A glycine in a loop just past the end of a helix is the most distinctive residue of this site: with no side chain, it lets a binder come right up to the target's backbone. The target is a bacterial rhodanese domain-containing protein, and the binder is a nanobody. The structures are computed, and each effect on binding is a judgment drawn from the modelled interface rather than a measurement.

Target sequence: MSVSEQYAYYQHKLAWEMDAWDLFTARQAGENIVVVDGRNARAFQQEHIPGAINLPHRQLSAGTTRHLATDALYVCYCDGIGCNGSTHTALKLLALGFCVKELTGGLVWWKQEGYATNGDAGQSGQEMQCGCR

Starting nanobody: EVQLVESGGGVVQPGGSLRLSCVASRIIVSEYPMAWYRQTPGNQRDWLATIMPSGDTYYADSVKGRFTVSRDNAKNTVYLQMNSLRPEDTALYYCRDLEHMYWGQGTLVTVSS

This is the structural model for those sequences.
């Protein structure tokens, strides 16, 4: 990998991923974002990011995505470190013509940062501090 | 600002062929997933085909086997080769950059006898 290729990789990483703060603030600003939980239905039922839709990545097809808006940004997540399900979800949605990003750190980091979750084991959010920690 | 300009649309008889072109500015088409869509009046845009930076291609069932997406990197252009055209293929055809969420202006294809 050349230095120019490595530079482009980091630019793309910044462009194609967002962290929990980015997602939270973008949704608060009313950006047209659909959060996609690529985990199985049982995991989704237990706990998920509020407002997320569940599209298990093994079930993604033109048929299962026919109803999705084409003008939204689809932000995909999985459990967190060691789970590449969101990468599979993002790749399949791209192949079907959707615009995508991945949520860095998945559900684990979303919770670590104190954001609310829904589901059987859902948690209330904590008061957010201004600025970075 | 990314600009995508589609061309190659026109009137063709059923069974005919057309090749659509999408010329991009301010992006390199080989670096981003590029897709073709079409739209009939009163309907949402329908996805047709995607070409990935790797060169892998994907197609909607309605066009698989009849349409081929490709690109010419030297011309910074994405193509849609449309064969065995049918009246139901009549639509406004759009190119799209999936990284930057840009649409082109569209090129009209009319399939009629």
């Amino acid at each position: 990998m050349s230095v120019s290729e490595q530079y482009a990789y980091y630019q793309h990483k910044l462009a194609w991923e967002m962290d929990a703060w980015d997602l939270f603030t973008a949704r608060q600003a009313g950006e047209n974002i659909v959060v996609v939980d690529g985990r199985n239905a049982r995991a989704f039922q237990q706990e998920h990011i509020p407002g997320a839709i569940n599209l298990p990545h093994r079930q993604l097809s033109a048929g299962t995505t026919r109803h999705l808006a084409t003008d939204a940004l689809y932000v995909c997540y999985c459990d967190g470190i060691g789970c590449n399900g969101s990468t599979h979800t993002a790749l399949k949605l791209l192949a079907l013509g959707f615009c995508v990003k991945e949520l860095t750190g998945g559900l684990v980091w979303w919770k670590q940062e104190g954001y609310a979750t829904n589901g059987d084991a859902g948690q209330s959010g904590q008061e957010m501090q201004c600025g970075c920690r | 600002e990314v600009q995508l300009v589609e061309s190659g649309g026109g009137v063709v008889q059923p069974g005919g062929s057309l090749r659509l072109s999408c010329v991009a500015s301010r992006i390199i088409v080989s670096e981003y997933p590029m897709a073709w869509y079409r739209q009939t009046p009163g309907n949402q845009r329908d996805w047709l085909a995607t070409i990935m930076p790797s060169g892998d291609t994907y197609y909607a069932d309605s066009v698989k086997g009849r349409f081929t997406v490709s690109r010419d990197n030297a011309k910074n252009t994405v193509y849609l080769q449309m064969n065995s055209l049918r009246p139901e293929d009549t639509a406004l055809y759009y190119c799209r950059d999936l990284e930057h969420m840009y649409w082109g202006q569209g090129t009209l294809v009319t399939v009629s006898s």

Numbering is sequential along each chain, not an antibody scheme. That glycine, Gly97, meets the nanobody's framework residues Tyr37 and Trp47, while the CDR loops reach target residues including Trp16, Leu94 and Ala95. Each design is built on the current lead and compared with it, beginning with the starting nanobody.

The first design combines Y58H in CDR2 with R96N in CDR3. Tyr58 rests against target Ala95, and Arg96 hydrogen-bonds to the backbone of target Thr70. The result is a large predicted loss, with no reliable placement of the nanobody. Asparagine may be too short to reach that backbone, but either replacement could be responsible.

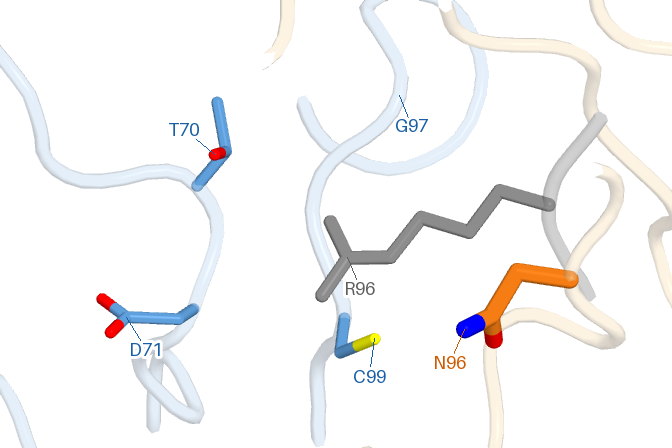
R96N near target Thr70, Asp71, Gly97 and Cys99, with the old side chain gray, the new one orange and target residues blue. These views use one predicted model apiece and draw its polar contacts as dashes; the description keeps to bonds found in a majority of the models.

E99N changes a CDR3 glutamate that both hydrogen-bonds to target Trp16 and lies against it. The prediction is essentially unchanged, and the current lead stays. Asn99 still touches the tryptophan without the hydrogen bond, which suggests that neither that bond nor the negative charge contributes much.

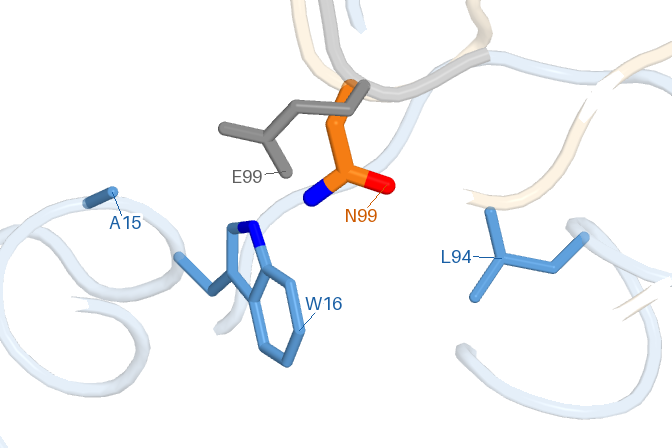
E99N beside target Ala15, Trp16 and Leu94.

In CDR2, T50L replaces a threonine that touches target Ala95 and hydrogen-bonds to its backbone. This design ranks far worse, and its binding mode is uncertain. Leucine removes the hydroxyl and adds bulk, either of which could spoil a close approach to the helix end.

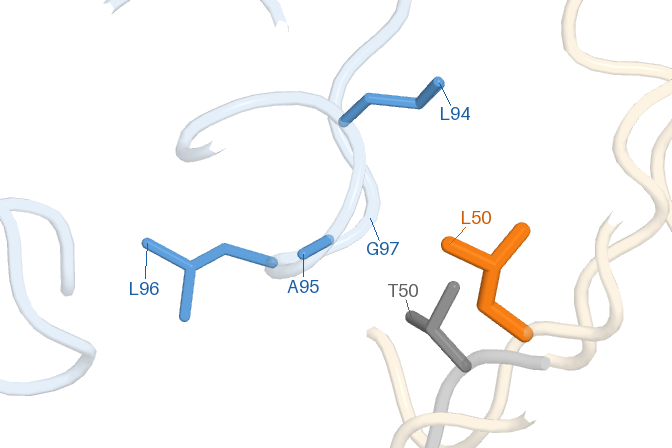
T50L with target Leu94, Ala95, Leu96 and Gly97.

Y58L exchanges the CDR2 tyrosine lying on target Ala95 for a branched aliphatic residue. It is predicted to weaken binding sharply. No dependable complex emerges, but hydrophobicity alone seems insufficient here; a flat ring may cover the small alanine better.

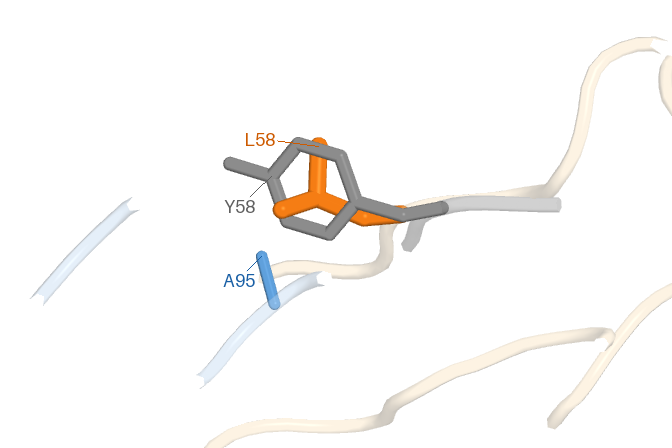
Y58L next to target Ala95.

Two CDR1 replacements come together in I28T and Y32S. Ile28 has no consistent contact with the target, and Tyr32 only grazes target His12. The pair comes out ahead in the prediction, so both are carried into the current lead. Neither new residue holds a steady contact, which leaves the gain unexplained and the credit undivided.

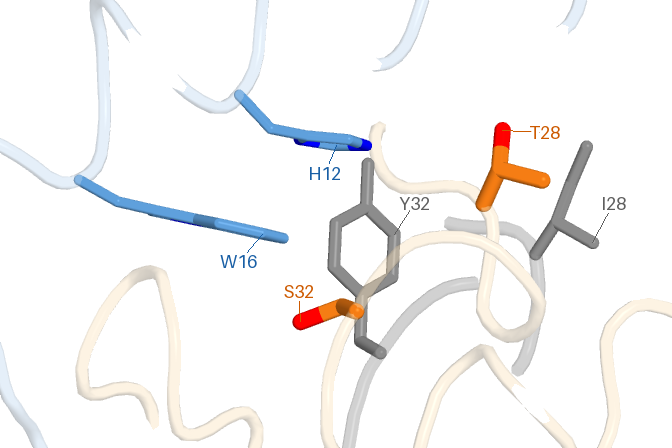
I28T and Y32S, shown with target His12 and Trp16.

M101W puts tryptophan where a CDR3 methionine nestles against target Leu73 and Cys99. A large predicted loss follows, and the nanobody has no convincing position. A flexible methionine can probably adapt to this surface in a way that a big, rigid indole cannot.

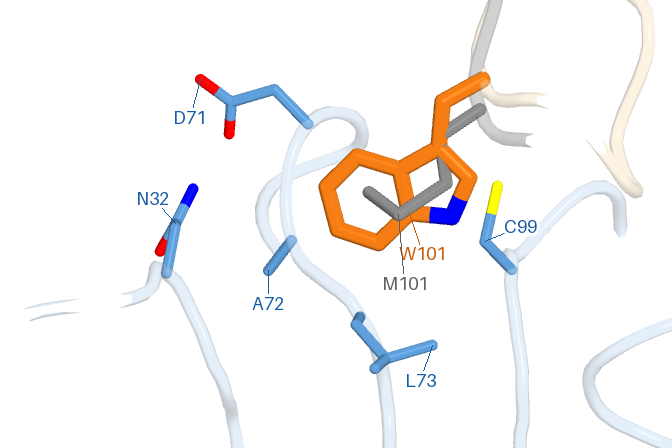
M101W near target Asp71, Ala72, Leu73 and Cys99.

Back in CDR1, P33V replaces a proline that sits against target Leu94. The design ranks better and becomes the current lead. Val33 only brushes Leu94, and binder Met52 loses its contact there. Meanwhile, framework Gln44 gains hydrogen bonds to the backbone of target Leu68 and Thr70, and the backbone of binder Arg45 bonds to Thr70. The benefit may be indirect, with the nanobody settling closer to that target loop.

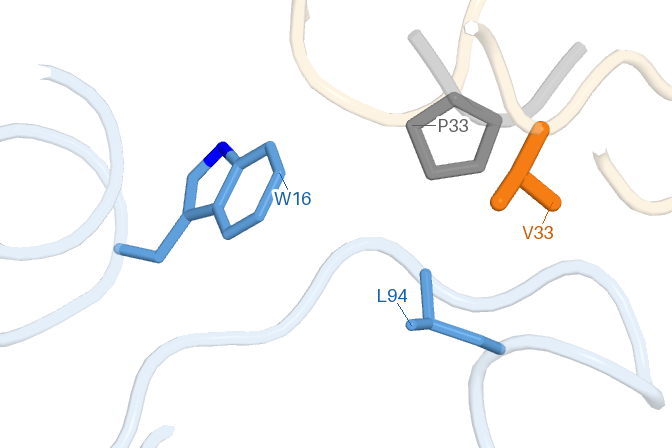
P33V with target Trp16 and Leu94.

L98M alters the CDR3 leucine that lies across target Leu94, Gly97 and Cys99. It comes out behind in the prediction. Met98 keeps those partners and adds target Phe98, while binder Val33 presses more closely on Leu94, so the contacts do not explain the loss. Holding a more flexible side chain in place may cost more than the added contact returns.

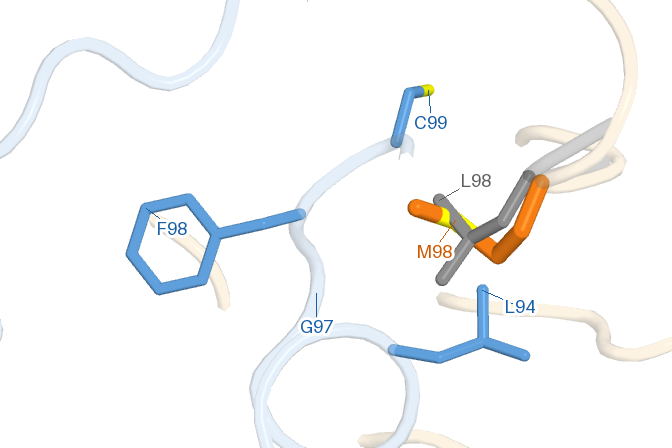
L98M against target Leu94, Gly97, Phe98 and Cys99.

Another design pairs Y58D with L98M, changing both the tyrosine on target Ala95 and the leucine over target Gly97. The predicted loss is large, and no trustworthy arrangement is found. Since L98M alone costs less, aspartate probably adds to the damage by putting a charge where a ring covered a methyl group.

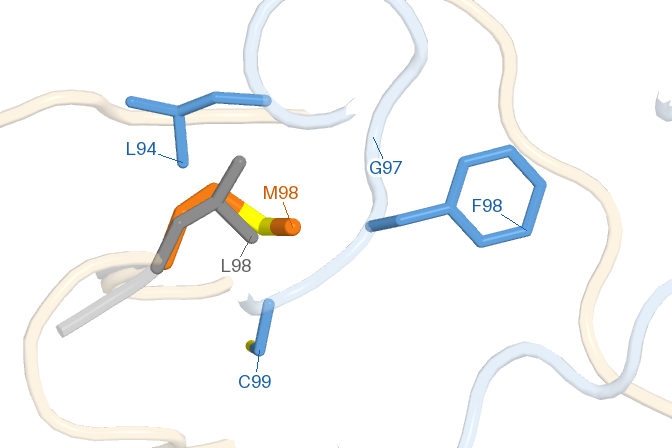
The L98M part of the pair, with target Leu94, Gly97, Phe98 and Cys99.

With L98R, the leucine touching target Leu94, Gly97 and Cys99 becomes a long, positively charged residue. This ranks far worse than the current lead. The geometry is too uncertain to read, though burying a charge on this largely nonpolar patch would plausibly be expensive.

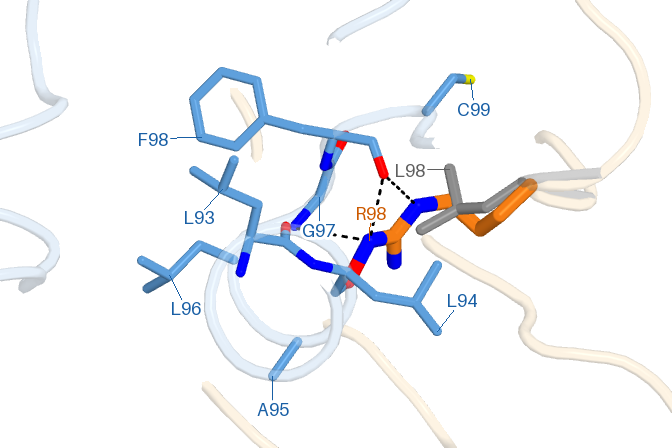
L98R along the target stretch from Leu93 to Cys99.

L98V shortens that same leucine while keeping it hydrophobic, and is predicted to weaken binding. Val98 touches target Gly97 and Phe98 but no longer reaches Leu94 or Cys99. Binder Val33 and Met52 close in on Leu94, Trp47 trades target Gly97 for Ala62, and Gln44 and Arg45 lose their bonds to target Thr70. The nanobody appears to shift to accommodate the shorter side chain.

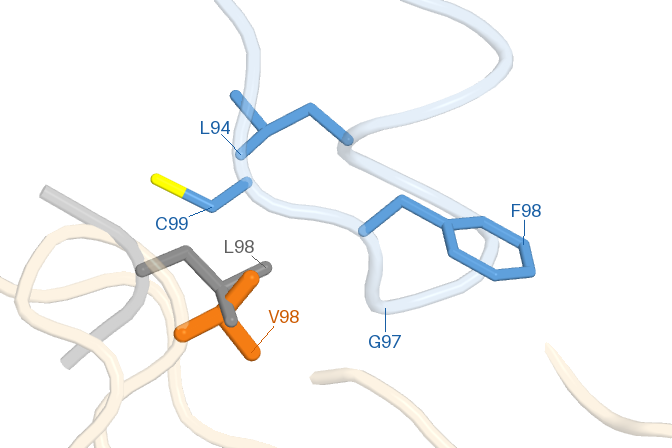
L98V facing target Leu94, Gly97, Phe98 and Cys99.

T50I keeps the branched shape of the CDR2 threonine bonded to the backbone of target Ala95, but swaps its hydroxyl for an ethyl group. It falls far behind in the prediction, without a well-defined complex. As with leucine, the missing hydrogen bond or the extra volume could be the cause.

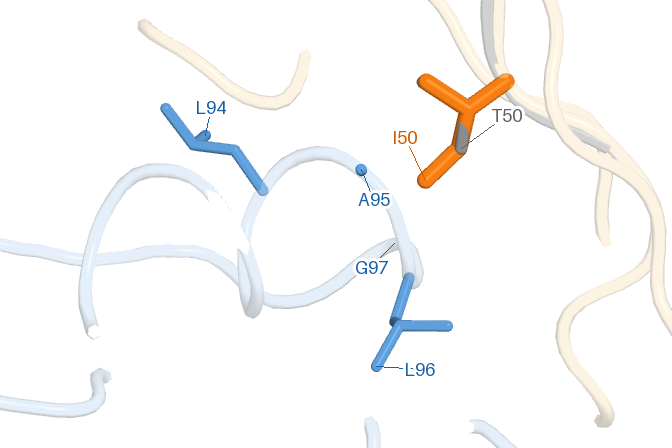
T50I laid onto the earlier design's pose, with target Leu94, Ala95, Leu96 and Gly97.

R96Y replaces the CDR3 arginine, which in the current lead hydrogen-bonds to the backbone of both target Thr70 and Gly97. Binding is predicted to weaken greatly, and the nanobody's placement is unresolved. Tyrosine's single hydroxyl is probably a poor substitute for a guanidinium group that can donate to several carbonyls at once.

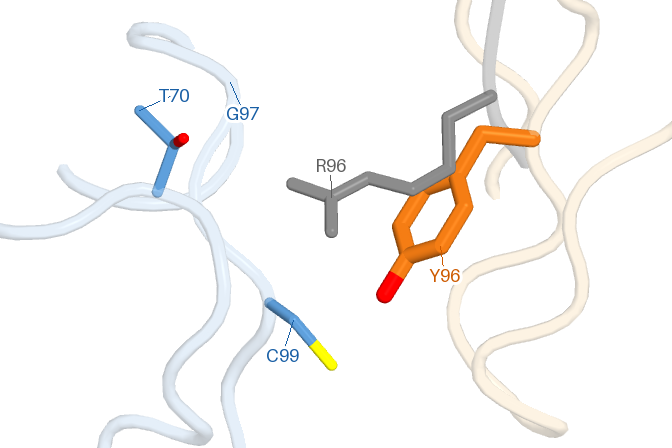
R96Y near target Thr70, Gly97 and Cys99.

E99L turns the CDR3 glutamate that touches and hydrogen-bonds to target Trp16 into a hydrophobic residue. This gives a predicted gain, and the replacement joins the current lead. Leu99 lies against both Trp16 and target Leu94 and bonds to the tryptophan through its backbone, while binder Leu98 picks up target Phe98. Together with the neutral result for asparagine, this suggests that nonpolar coverage is worth more here than charge.

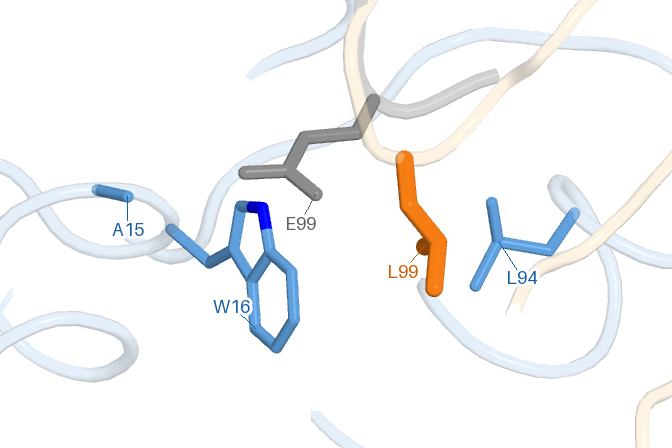
E99L beside target Ala15, Trp16 and Leu94.

Y58F and L98T together remove the hydroxyl from the tyrosine on target Ala95 and replace the leucine now touching target Leu94, Gly97 and Phe98. The design ranks far worse. Phe58 still meets Ala95, but Thr98 reaches only Gly97. Although binder Val33 gains contact with Leu94, the bonds from Gln44 and Arg45 to target Thr70 disappear, as does the one from Leu99 to target Trp16. The resemblance to L98V points toward the short threonine, but a cost from Y58F cannot be excluded.

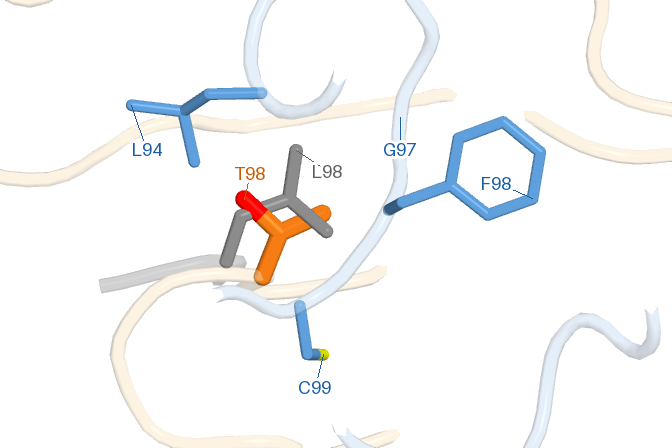
The L98T part of the pair, with target Leu94, Gly97, Phe98 and Cys99.

T50A trims the threonine that touches and bonds to target Ala95 down to a methyl side chain. The outcome is a large predicted loss. Ala50 makes no lasting contact, and binder Trp47 and Met52 meet Ala95 instead. Binder Tyr37 also leaves target Thr70, and Leu99 loses its bond to target Trp16. Since smaller and larger nonpolar residues all fare badly at position 50, the missing hydroxyl is the likeliest common cause.

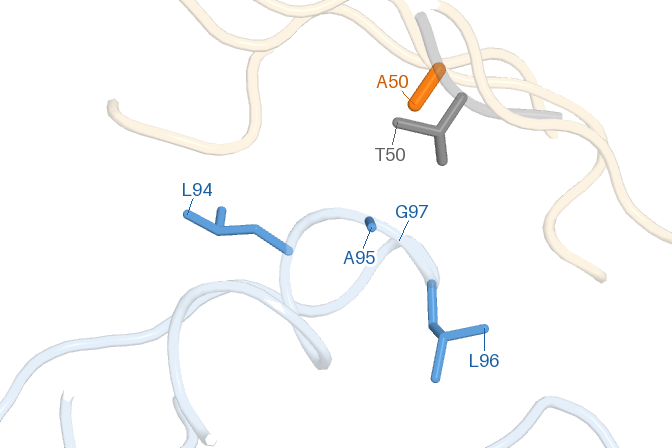
T50A with target Leu94, Ala95, Leu96 and Gly97.

The best design overall carries I28T, Y32S, P33V and E99L. It ranks far better than the starting nanobody, and its interface is predicted with confidence.

Final nanobody: EVQLVESGGGVVQPGGSLRLSCVASRITVSESVMAWYRQTPGNQRDWLATIMPSGDTYYADSVKGRFTVSRDNAKNTVYLQMNSLRPEDTALYYCRDLLHMYWGQGTLVTVSS

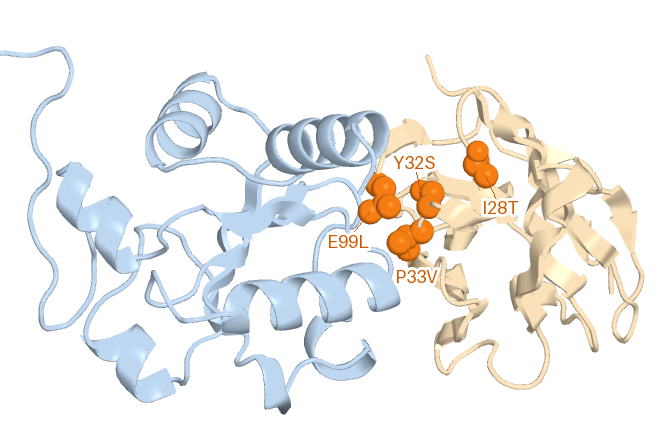
The whole final complex, with the target pale blue, the binder pale orange and the side chains that differ from the start as orange spheres.

The predictions favor a binder that hydrogen-bonds to this target's exposed backbone and fits nonpolar side chains closely around it. On the polar side, that means a small hydroxyl at binder position 50 for target Ala95 and a long donor, Arg96, for target Thr70. The framework takes part too: Tyr37 and Trp47 cover target Gly97, and Gln44 and Arg45 engage the Thr70 loop, although none of these is tested by replacement.

For packing, the preferred binder residues are tyrosine at 58, leucine at 98, another leucine at 99 against target Trp16, and a flexible methionine at 101. In CDR1, Val33 and the Thr28 and Ser32 pair are favored despite little direct contact. The changes to avoid are nonpolar replacements at 50, leucine or aspartate at 58, loss of the arginine at 96, a shorter, more flexible or charged residue at 98, and tryptophan's bulk at 101.